The binder covered a mixed surface of loops and helices on a glutaredoxin domain-containing protein from Bacillota. The site took in a cysteine-bearing loop, a helix with both hydrophobic and charged side chains, and a loop rich in glycine and isoleucine.

Target sequence: MVTFYGSHICGGCREAKELFAQKGFSDFQFVEITESTDNLRAFLQLRDHREELRQAREAGMIGIPCFVREDGSITLEAADVLKEAGLGC

Starting nanobody (VHH): EVQLVESGGGLVQPGGSLTLSCAASGSISIFDFMAWYRQAPGKKRELVAGILSDGSTNYMDSVKGRFTISRDNAKNSVYLQMNSLRAEDTAVYYCAAFLISSSDNRLYWGQGTLVTVSS

In silico complex, binder last:
Amino acid sequence: MVTFYGSHICGGCREAKELFAQKGFSDFQFVEITESTDNLRAFLQLRDHREELRQAREAGMIGIPCFVREDGSITLEAADVLKEAGLGC
Amino acid sequence: EVQLVESGGGLVQPGGSLTLSCAASGSISIFDFMAWYRQAPGKKRELVAGILSDGSTNYMDSVKGRFTISRDNAKNSVYLQMNSLRAEDTAVYYCAAFLISSSDNRLYWGQGTLVTVSS
Repeated sequence: MVTFYGSHICGGCREAKELFAQKGFSDFQFVEITESTDNLRAFLQLRDHREELRQAREAGMIGIPCFVREDGSITLEAADVLKEAGLGC
Repeated sequence: EVQLVESGGGLVQPGGSLTLSCAASGSISIFDFMAWYRQAPGKKRELVAGILSDGSTNYMDSVKGRFTISRDNAKNSVYLQMNSLRAEDTAVYYCAAFLISSSDNRLYWGQGTLVTVSS
């Protein structure tokens, strides 16, 4: 199960959800980072420290959508998640 | 353009108090999140306290009970009341804020204000 950090207001996050639905991928849990301070702190621990988020930090971006795999690795690309689930293309 | 300006840093004795202020300009929107980070020499920047637009707050464990974050949405400002200061609180304190929109999701930073706790 993939943890999907994002916001329902964010266009890229809505696009990722739509793409997952179109491809039949449902093995994720969405975490709305602005819904609670616990959700936000959990995301910021990743965003502020993880190498996978370095480019987002340097560009001044929040870094959503952010996908955390079961093994703890991170991608910011919905396509990577779909490819790994055999739903690419 | 959004600009964040911190003030209120300085030199204070252990057990003393300071109030940090941060005012945002260049935006007419209320930020979804405002926060104070700090960075001590040789350390990574860490989240000290955060506050959402609904007023809910979060603190790092070492500052709970001593620091209070608050915001004034009408002034687009965030504050950090720091009490019972300790030497380990010495750091540059940074204001941070973000606004999530359909097209742009940026985190903004201030220039930092130095807090030194020393006898």

The binder's CDR1 lay against target Leu40 and Leu44, its CDR2 ran past Thr37 and Arg41, and its CDR3 spanned the target loops around Cys10 and Ile62. All structures and outcomes here were computed, and none was measured in an assay.

## Variant 1: N58D, L107I

Here N58D with L107I raised predicted binding. In CDR2, Asp58 turned a hydrogen bond with target Arg41 into a salt bridge. In CDR3, Ile107 kept the backbone hydrogen bond to target Gly60 and added packing against Arg47 and Ile62. Either the charge pairing or the closer fit could have helped, and both mutations entered the working design.

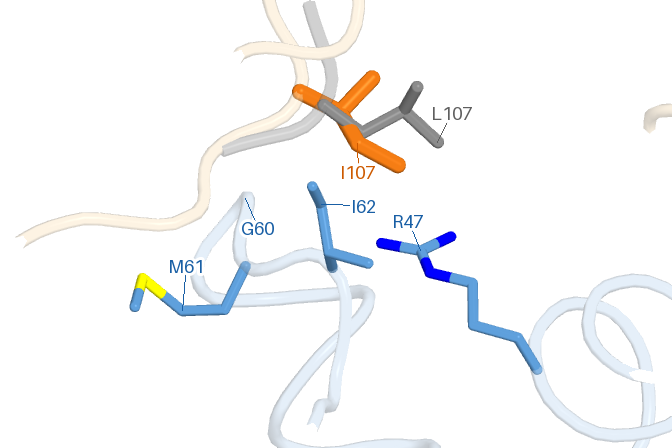
L107I beside target Arg47, Gly60 and Ile62, with the old side chain gray, the new one orange and target residues blue. Dashes in these pictures mark polar contacts in a single prediction; the discussion ignores those that don't recur across predictions.

## Variant 2: S56H, I100L

If S56H and I100L were made, binding was predicted to be severely compromised. Ser56 in CDR2 had only grazed target Thr37, whereas Ile100 in CDR3 had nestled among target Ser7, Ile9, Cys10, Ile33, Ile62 and Ile64. The variant could not be placed reliably on the target, and neither mutation could be singled out. Both were dropped.

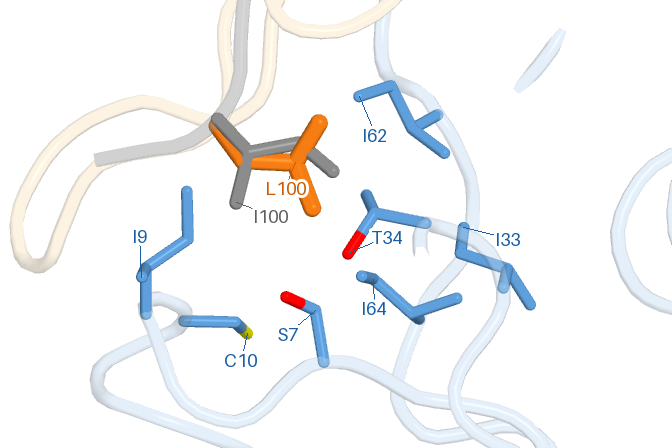
I100L among target Ser7, Ile9, Cys10, Ile33 and Ile62.

## Variant 3: N105L

Against the working design, N105L was predicted to leave a far poorer binder. Leu105 in CDR3 retained the backbone hydrogen bond with target Ile62 and the contacts with Cys10 and Ile64, but stopped packing against Ile62. Binder Ile100 also shifted from target Ser7 to Thr34. The compact polar amide apparently fitted better than leucine, despite its hydrophobic neighbors, and Asn105 stayed.

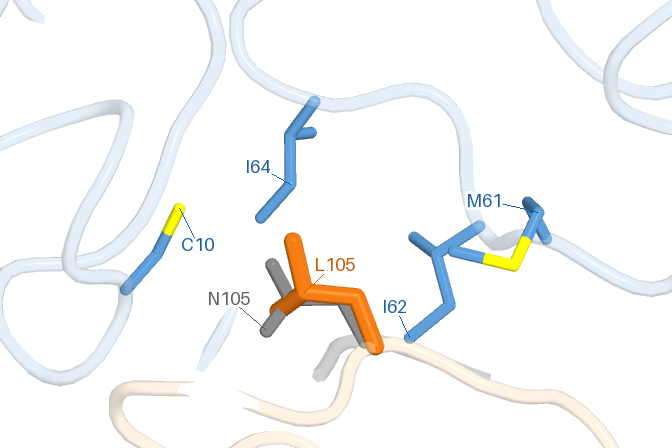
N105L beside target Cys10, Ile62 and Ile64.

## Variant 4: D58P, F98Y

For the D58P and F98Y variant, the computed verdict was a greatly impaired binder, and it was discarded. No trustworthy binding geometry emerged. Proline removed the charge that had paired with target Arg41 and may have strained the backbone. Tyrosine added a hydroxyl to a CDR3 ring that had rested on hydrophobic target Leu44 and Ile62. Either could have been costly.

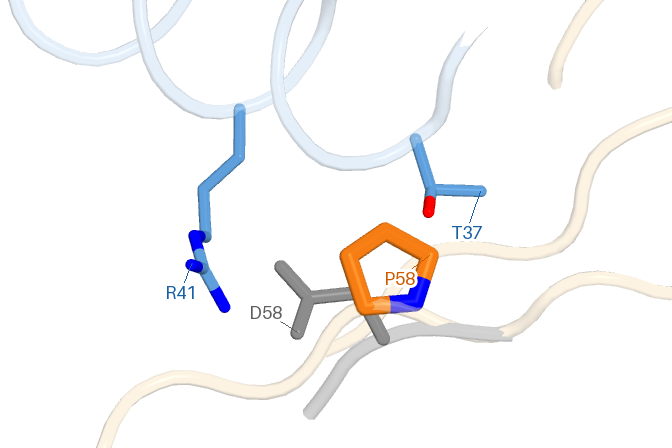
D58P beside target Thr37 and Arg41.

## Variant 5: I100V

The I100V variant lost predicted affinity. Valine still touched target Ile9 and Cys10 and picked up Thr34, but gave up Ser7, Ile33, Ile62 and Ile64. One carbon shorter than isoleucine, it probably filled this largely hydrophobic patch less completely. Ile100 was retained.

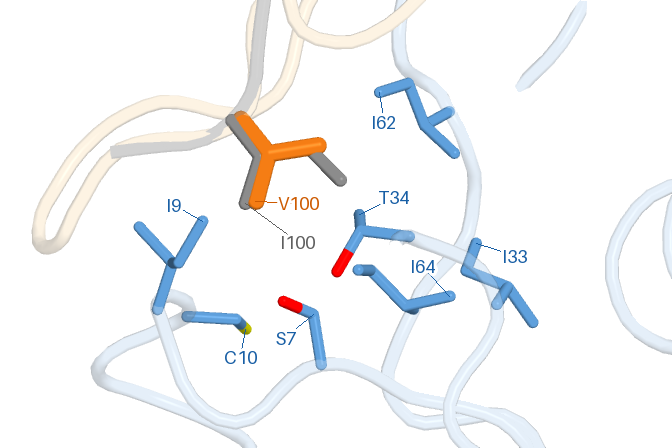
I100V among target Ile9, Cys10, Ile33, Thr34 and Ile62.

## Variant 6: F98M, I107S

Here F98M with I107S sharply lowered modelled binding. Met98 held on to target Ile62 but lost Leu44. Ser107 kept the backbone bond to target Gly60 and traded packing on Arg47 and Ile62 for a hydrogen bond to Arg47. The new polar contact seemingly could not repay the combined loss of packing, and neither mutation was kept.

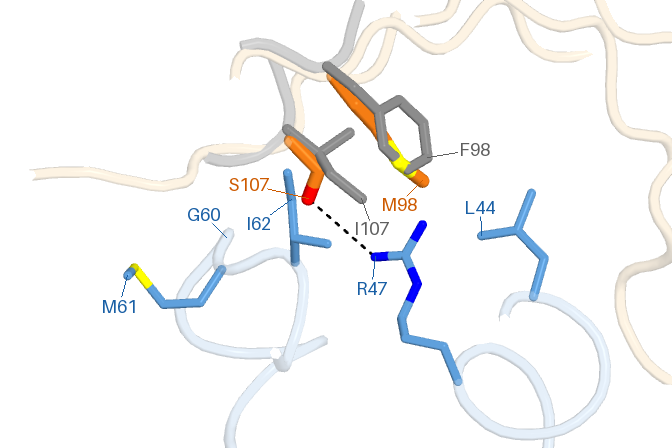
I107S and F98M near target Leu44, Arg47, Gly60 and Ile62.

## Variant 7: N105M, I107Q

With N105M and I107Q in place, binding was expected to be badly compromised. Both original residues had packed against target Ile62 while their backbones bonded to its loop. Longer, more flexible side chains may have unsettled that pairing, but the modelled complex was too uncertain to show how. The working design stood.

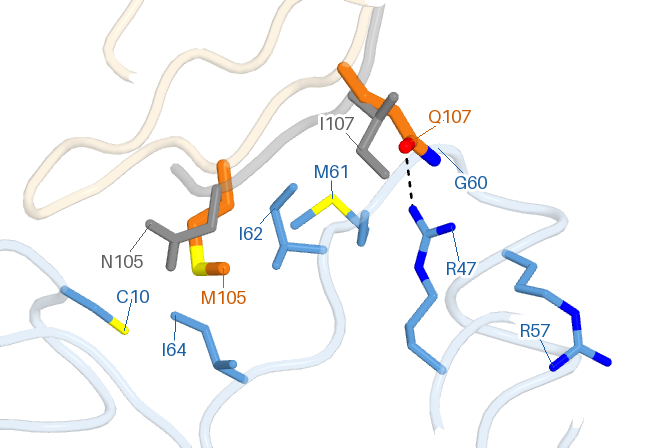
N105M and I107Q near target Cys10, Arg47, Gly60 and Ile62.

## Variant 8: F33E

Compared with the working design, F33E was predicted to give a poorer binder. Glu33 in CDR1 kept contact with target Leu40 but exchanged Leu44 for Thr34. A carboxylate probably suited the two leucines less well than an aromatic ring had. New contacts elsewhere, including binder Leu47 with target Arg41, did not make up the difference, and Phe33 stayed.

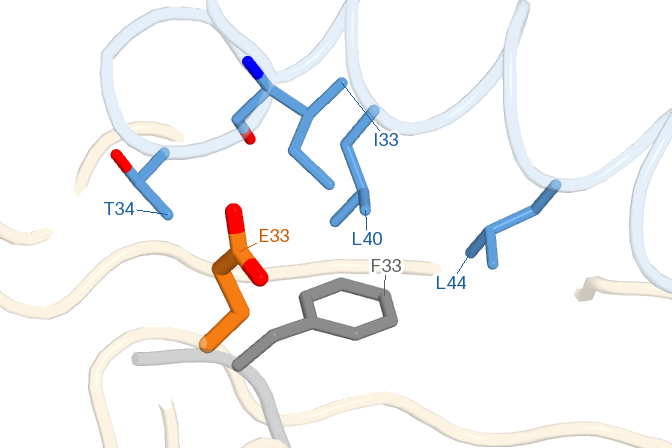
F33E beside target Thr34, Leu40 and Leu44.

## Variant 9: I100P

The entry for I100P closed with a prediction of heavily impaired binding. No dependable pose was found to compare with isoleucine's fit around target Ile9, Cys10 and Ile33. Proline's shorter reach and rigid backbone could have both vacated that patch and bent CDR3. The mutation was set aside.

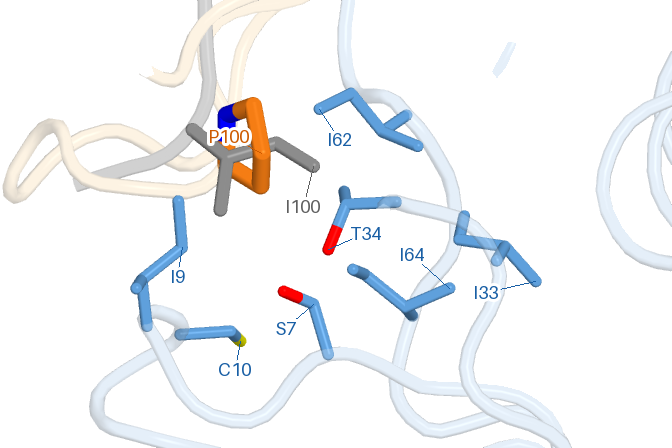
I100P among target Ser7, Ile9, Cys10, Ile33 and Ile64.

## Variant 10: S29F, L99Y

The S29F and L99Y variant gained predicted affinity and became the working design. Position 29 in CDR1 made no persistent target contact before or after, and Tyr99 in CDR3 only brushed target Ile62, as leucine had.

Nearby, binder Phe98 moved from target Leu44 to Thr34 and Leu40, and binder Leu52 also reached Thr34. Binder Ile100 and Asn105 lost target Ile62 and Cys10, respectively. The contacts did not clearly explain the gain, though one or both rings may have reshaped the binder's loops.

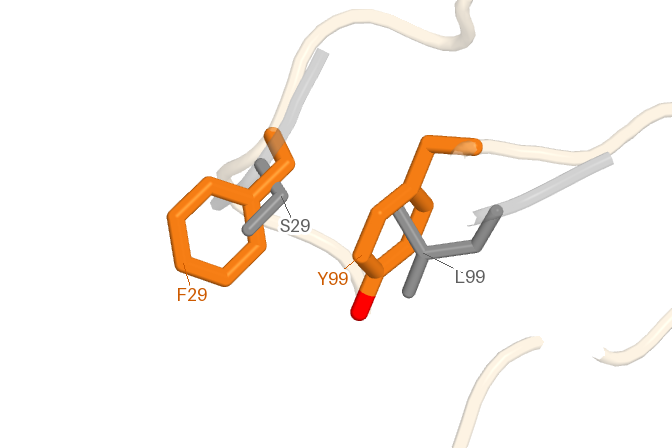
L99Y and S29F, with no target residue near enough to be drawn.

## Variant 11: I100L, S102R

Here I100L with S102R kept predicted binding about steady, and the pair was not adopted. Leu100 retained target Ser7 and Ile9 but swapped Cys10 and Ile33 for Thr34. Arg102 in CDR3 preserved the backbone bond with target Gly11 and packed against Arg14, bringing two positive charges close together. Leucine was thus tolerated in this setting, so the large loss in variant 2 may have depended on S56H or on the earlier background.

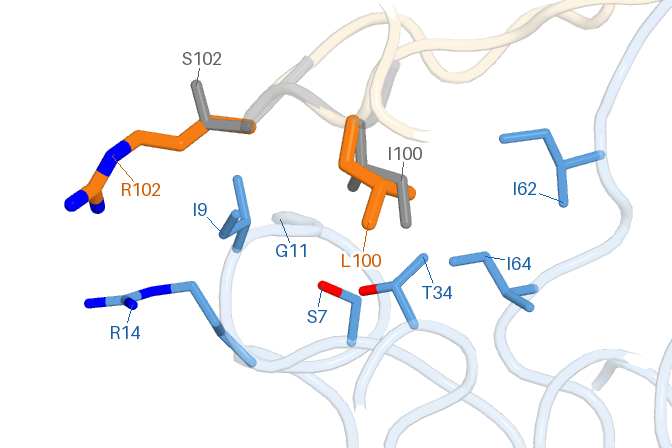
I100L and S102R near target Ser7, Ile9, Gly11 and Arg14.

## Variant 12: D58N

If D58N were made, binding was expected to suffer. Asn58 still packed against target Thr37 and Arg41, but the salt bridge reverted to a hydrogen bond. Added hydrogen bonds from binder Thr57 and Arg106 did not compensate. Because the two side chains are nearly the same shape, this lone reversal suggested that the negative charge itself mattered. Asp58 remained.

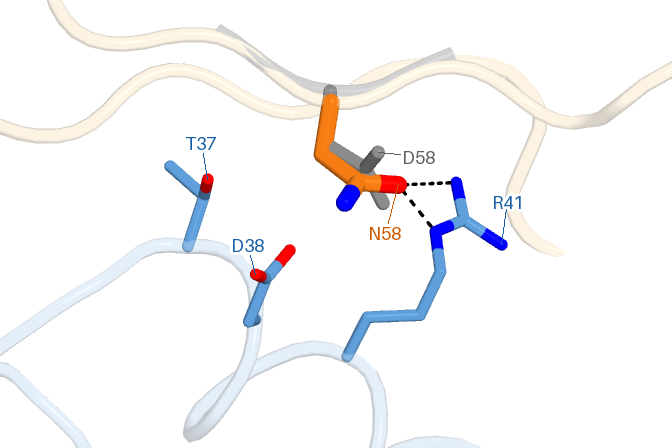
D58N beside target Thr37, Asp38 and Arg41.

## Variant 13: F98L

Against the working design, F98L was predicted to leave binding essentially unchanged. Leu98 lost target Thr34 and Leu40 but kept Ile62. Meanwhile binder Ile100 gained target Ile62, and binder Asn105 gained target Cys10 and Ile64. An aromatic ring appeared dispensable here, perhaps because its neighbors took up the packing. With no clear gain, Phe98 was kept.

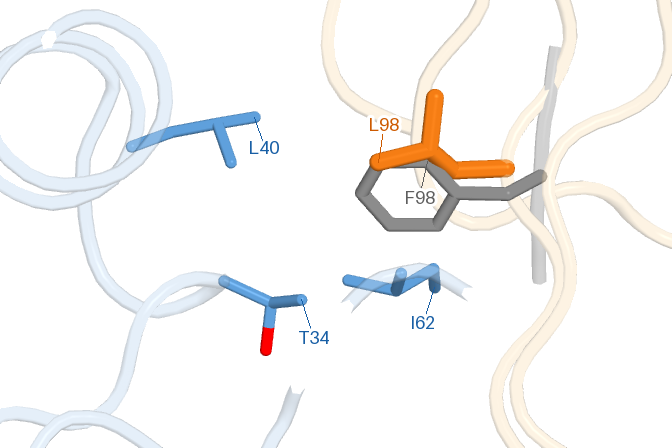
F98L beside target Thr34, Leu40 and Ile62.

## Variant 14: R106N

For R106N, the computed verdict was a severely impaired binder. Arginine and asparagine alike only skimmed target Gly60, Met61 and Ile62, so direct contacts did not account for the loss. Binder Arg106 had bonded to the backbone of target Ala59 in some other models, and it may also have supported the shape of CDR3. It was left in place.

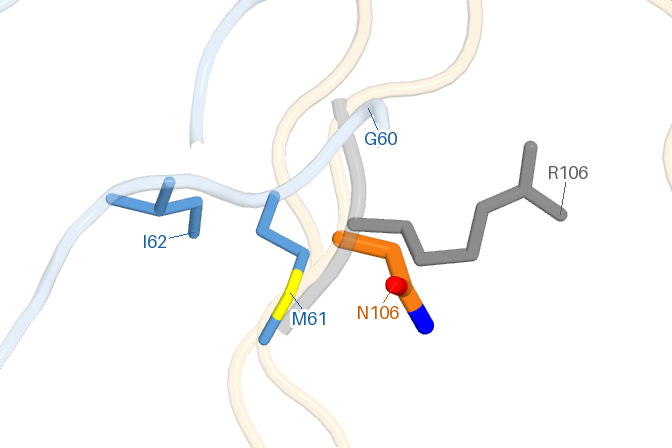
R106N beside target Gly60, Met61 and Ile62.

## Variant 15: F98V, R106G

The F98V and R106G variant lost a great deal of predicted affinity and was dropped. Val98 kept only target Ile62, while position 106 remained at the fringe of the interface. Binder Asn105 no longer paired backbone to backbone with target Ile62, although another hydrogen bond linked them. Variants 13 and 14 made the missing arginine a plausible cause, but the smaller valine could also have contributed.

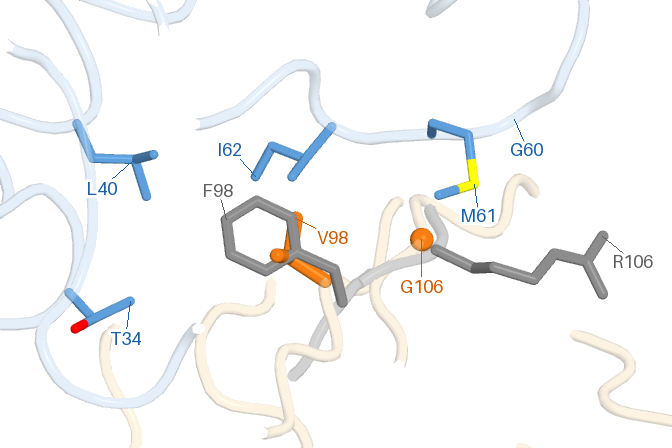
F98V and R106G near target Thr34, Leu40, Gly60 and Ile62.

## Variant 16: D32F

Here D32F raised predicted binding and was carried forward. Asp32 in CDR1 had scarcely reached target Thr34, whereas Phe32 packed against both Thr34 and Ile62. The ring probably supplied a nonpolar bridge between them that a short carboxylate could not. Among other shifts, binder Phe98 took over target Leu44 from binder Phe33, and the backbone of binder Tyr59 bonded to target Arg41.

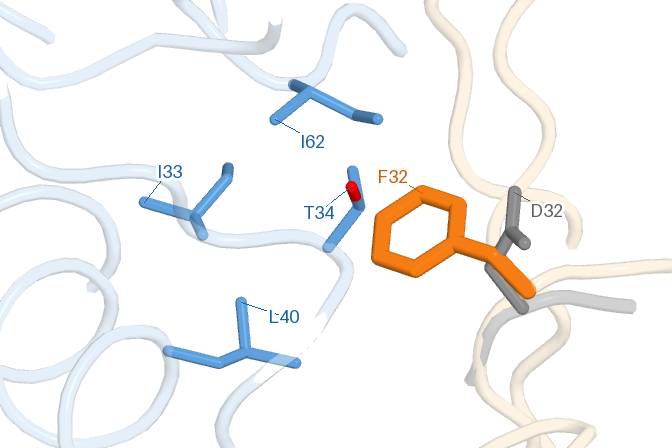
D32F beside target Ile33, Thr34, Leu40 and Ile62.

## What the predictions favored

The best design overall carried S29F, D32F, N58D, L99Y and L107I. It was predicted to bind far better than the starting nanobody, with a confidently modelled interface.

Final sequence: EVQLVESGGGLVQPGGSLTLSCAASGSIFIFFFMAWYRQAPGKKRELVAGILSDGSTDYMDSVKGRFTISRDNAKNSVYLQMNSLRAEDTAVYYCAAFYISSSDNRIYWGQGTLVTVSS

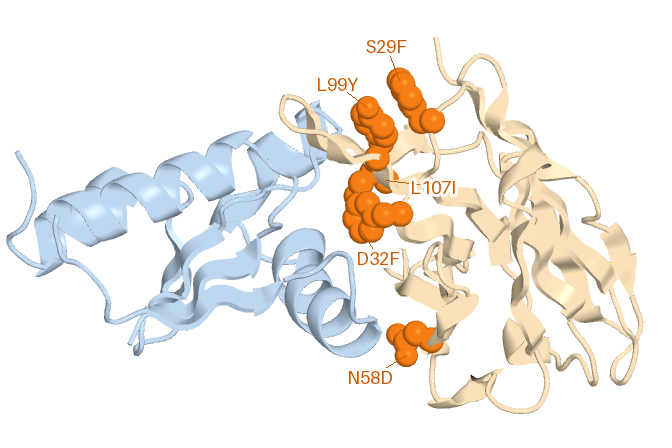
The whole final complex, with the target pale blue, the binder pale orange and side chains that differ from the start as orange spheres.

The predictions favored hydrophobic cover of target Ile62 by binder Phe32, Phe98 and Ile107, with leucine an acceptable substitute at 98. They also favored binder Phe33 against target Leu40, a side chain of isoleucine's size at binder position 100 against target Ile9, and an acidic Asp58 opposite target Arg41.

Backbone hydrogen bonds from binder Ser102, Asn105 and Ile107 tied CDR3 to target Gly11, Ile62 and Gly60. Binder Arg106 and the Phe29 and Tyr99 pair were preferred despite little direct contact.

On the binder, the predictions disfavored glutamate at 33, loss of charge at 58, valine or proline at 100, leucine at 105, and the shorter replacements tried for Arg106.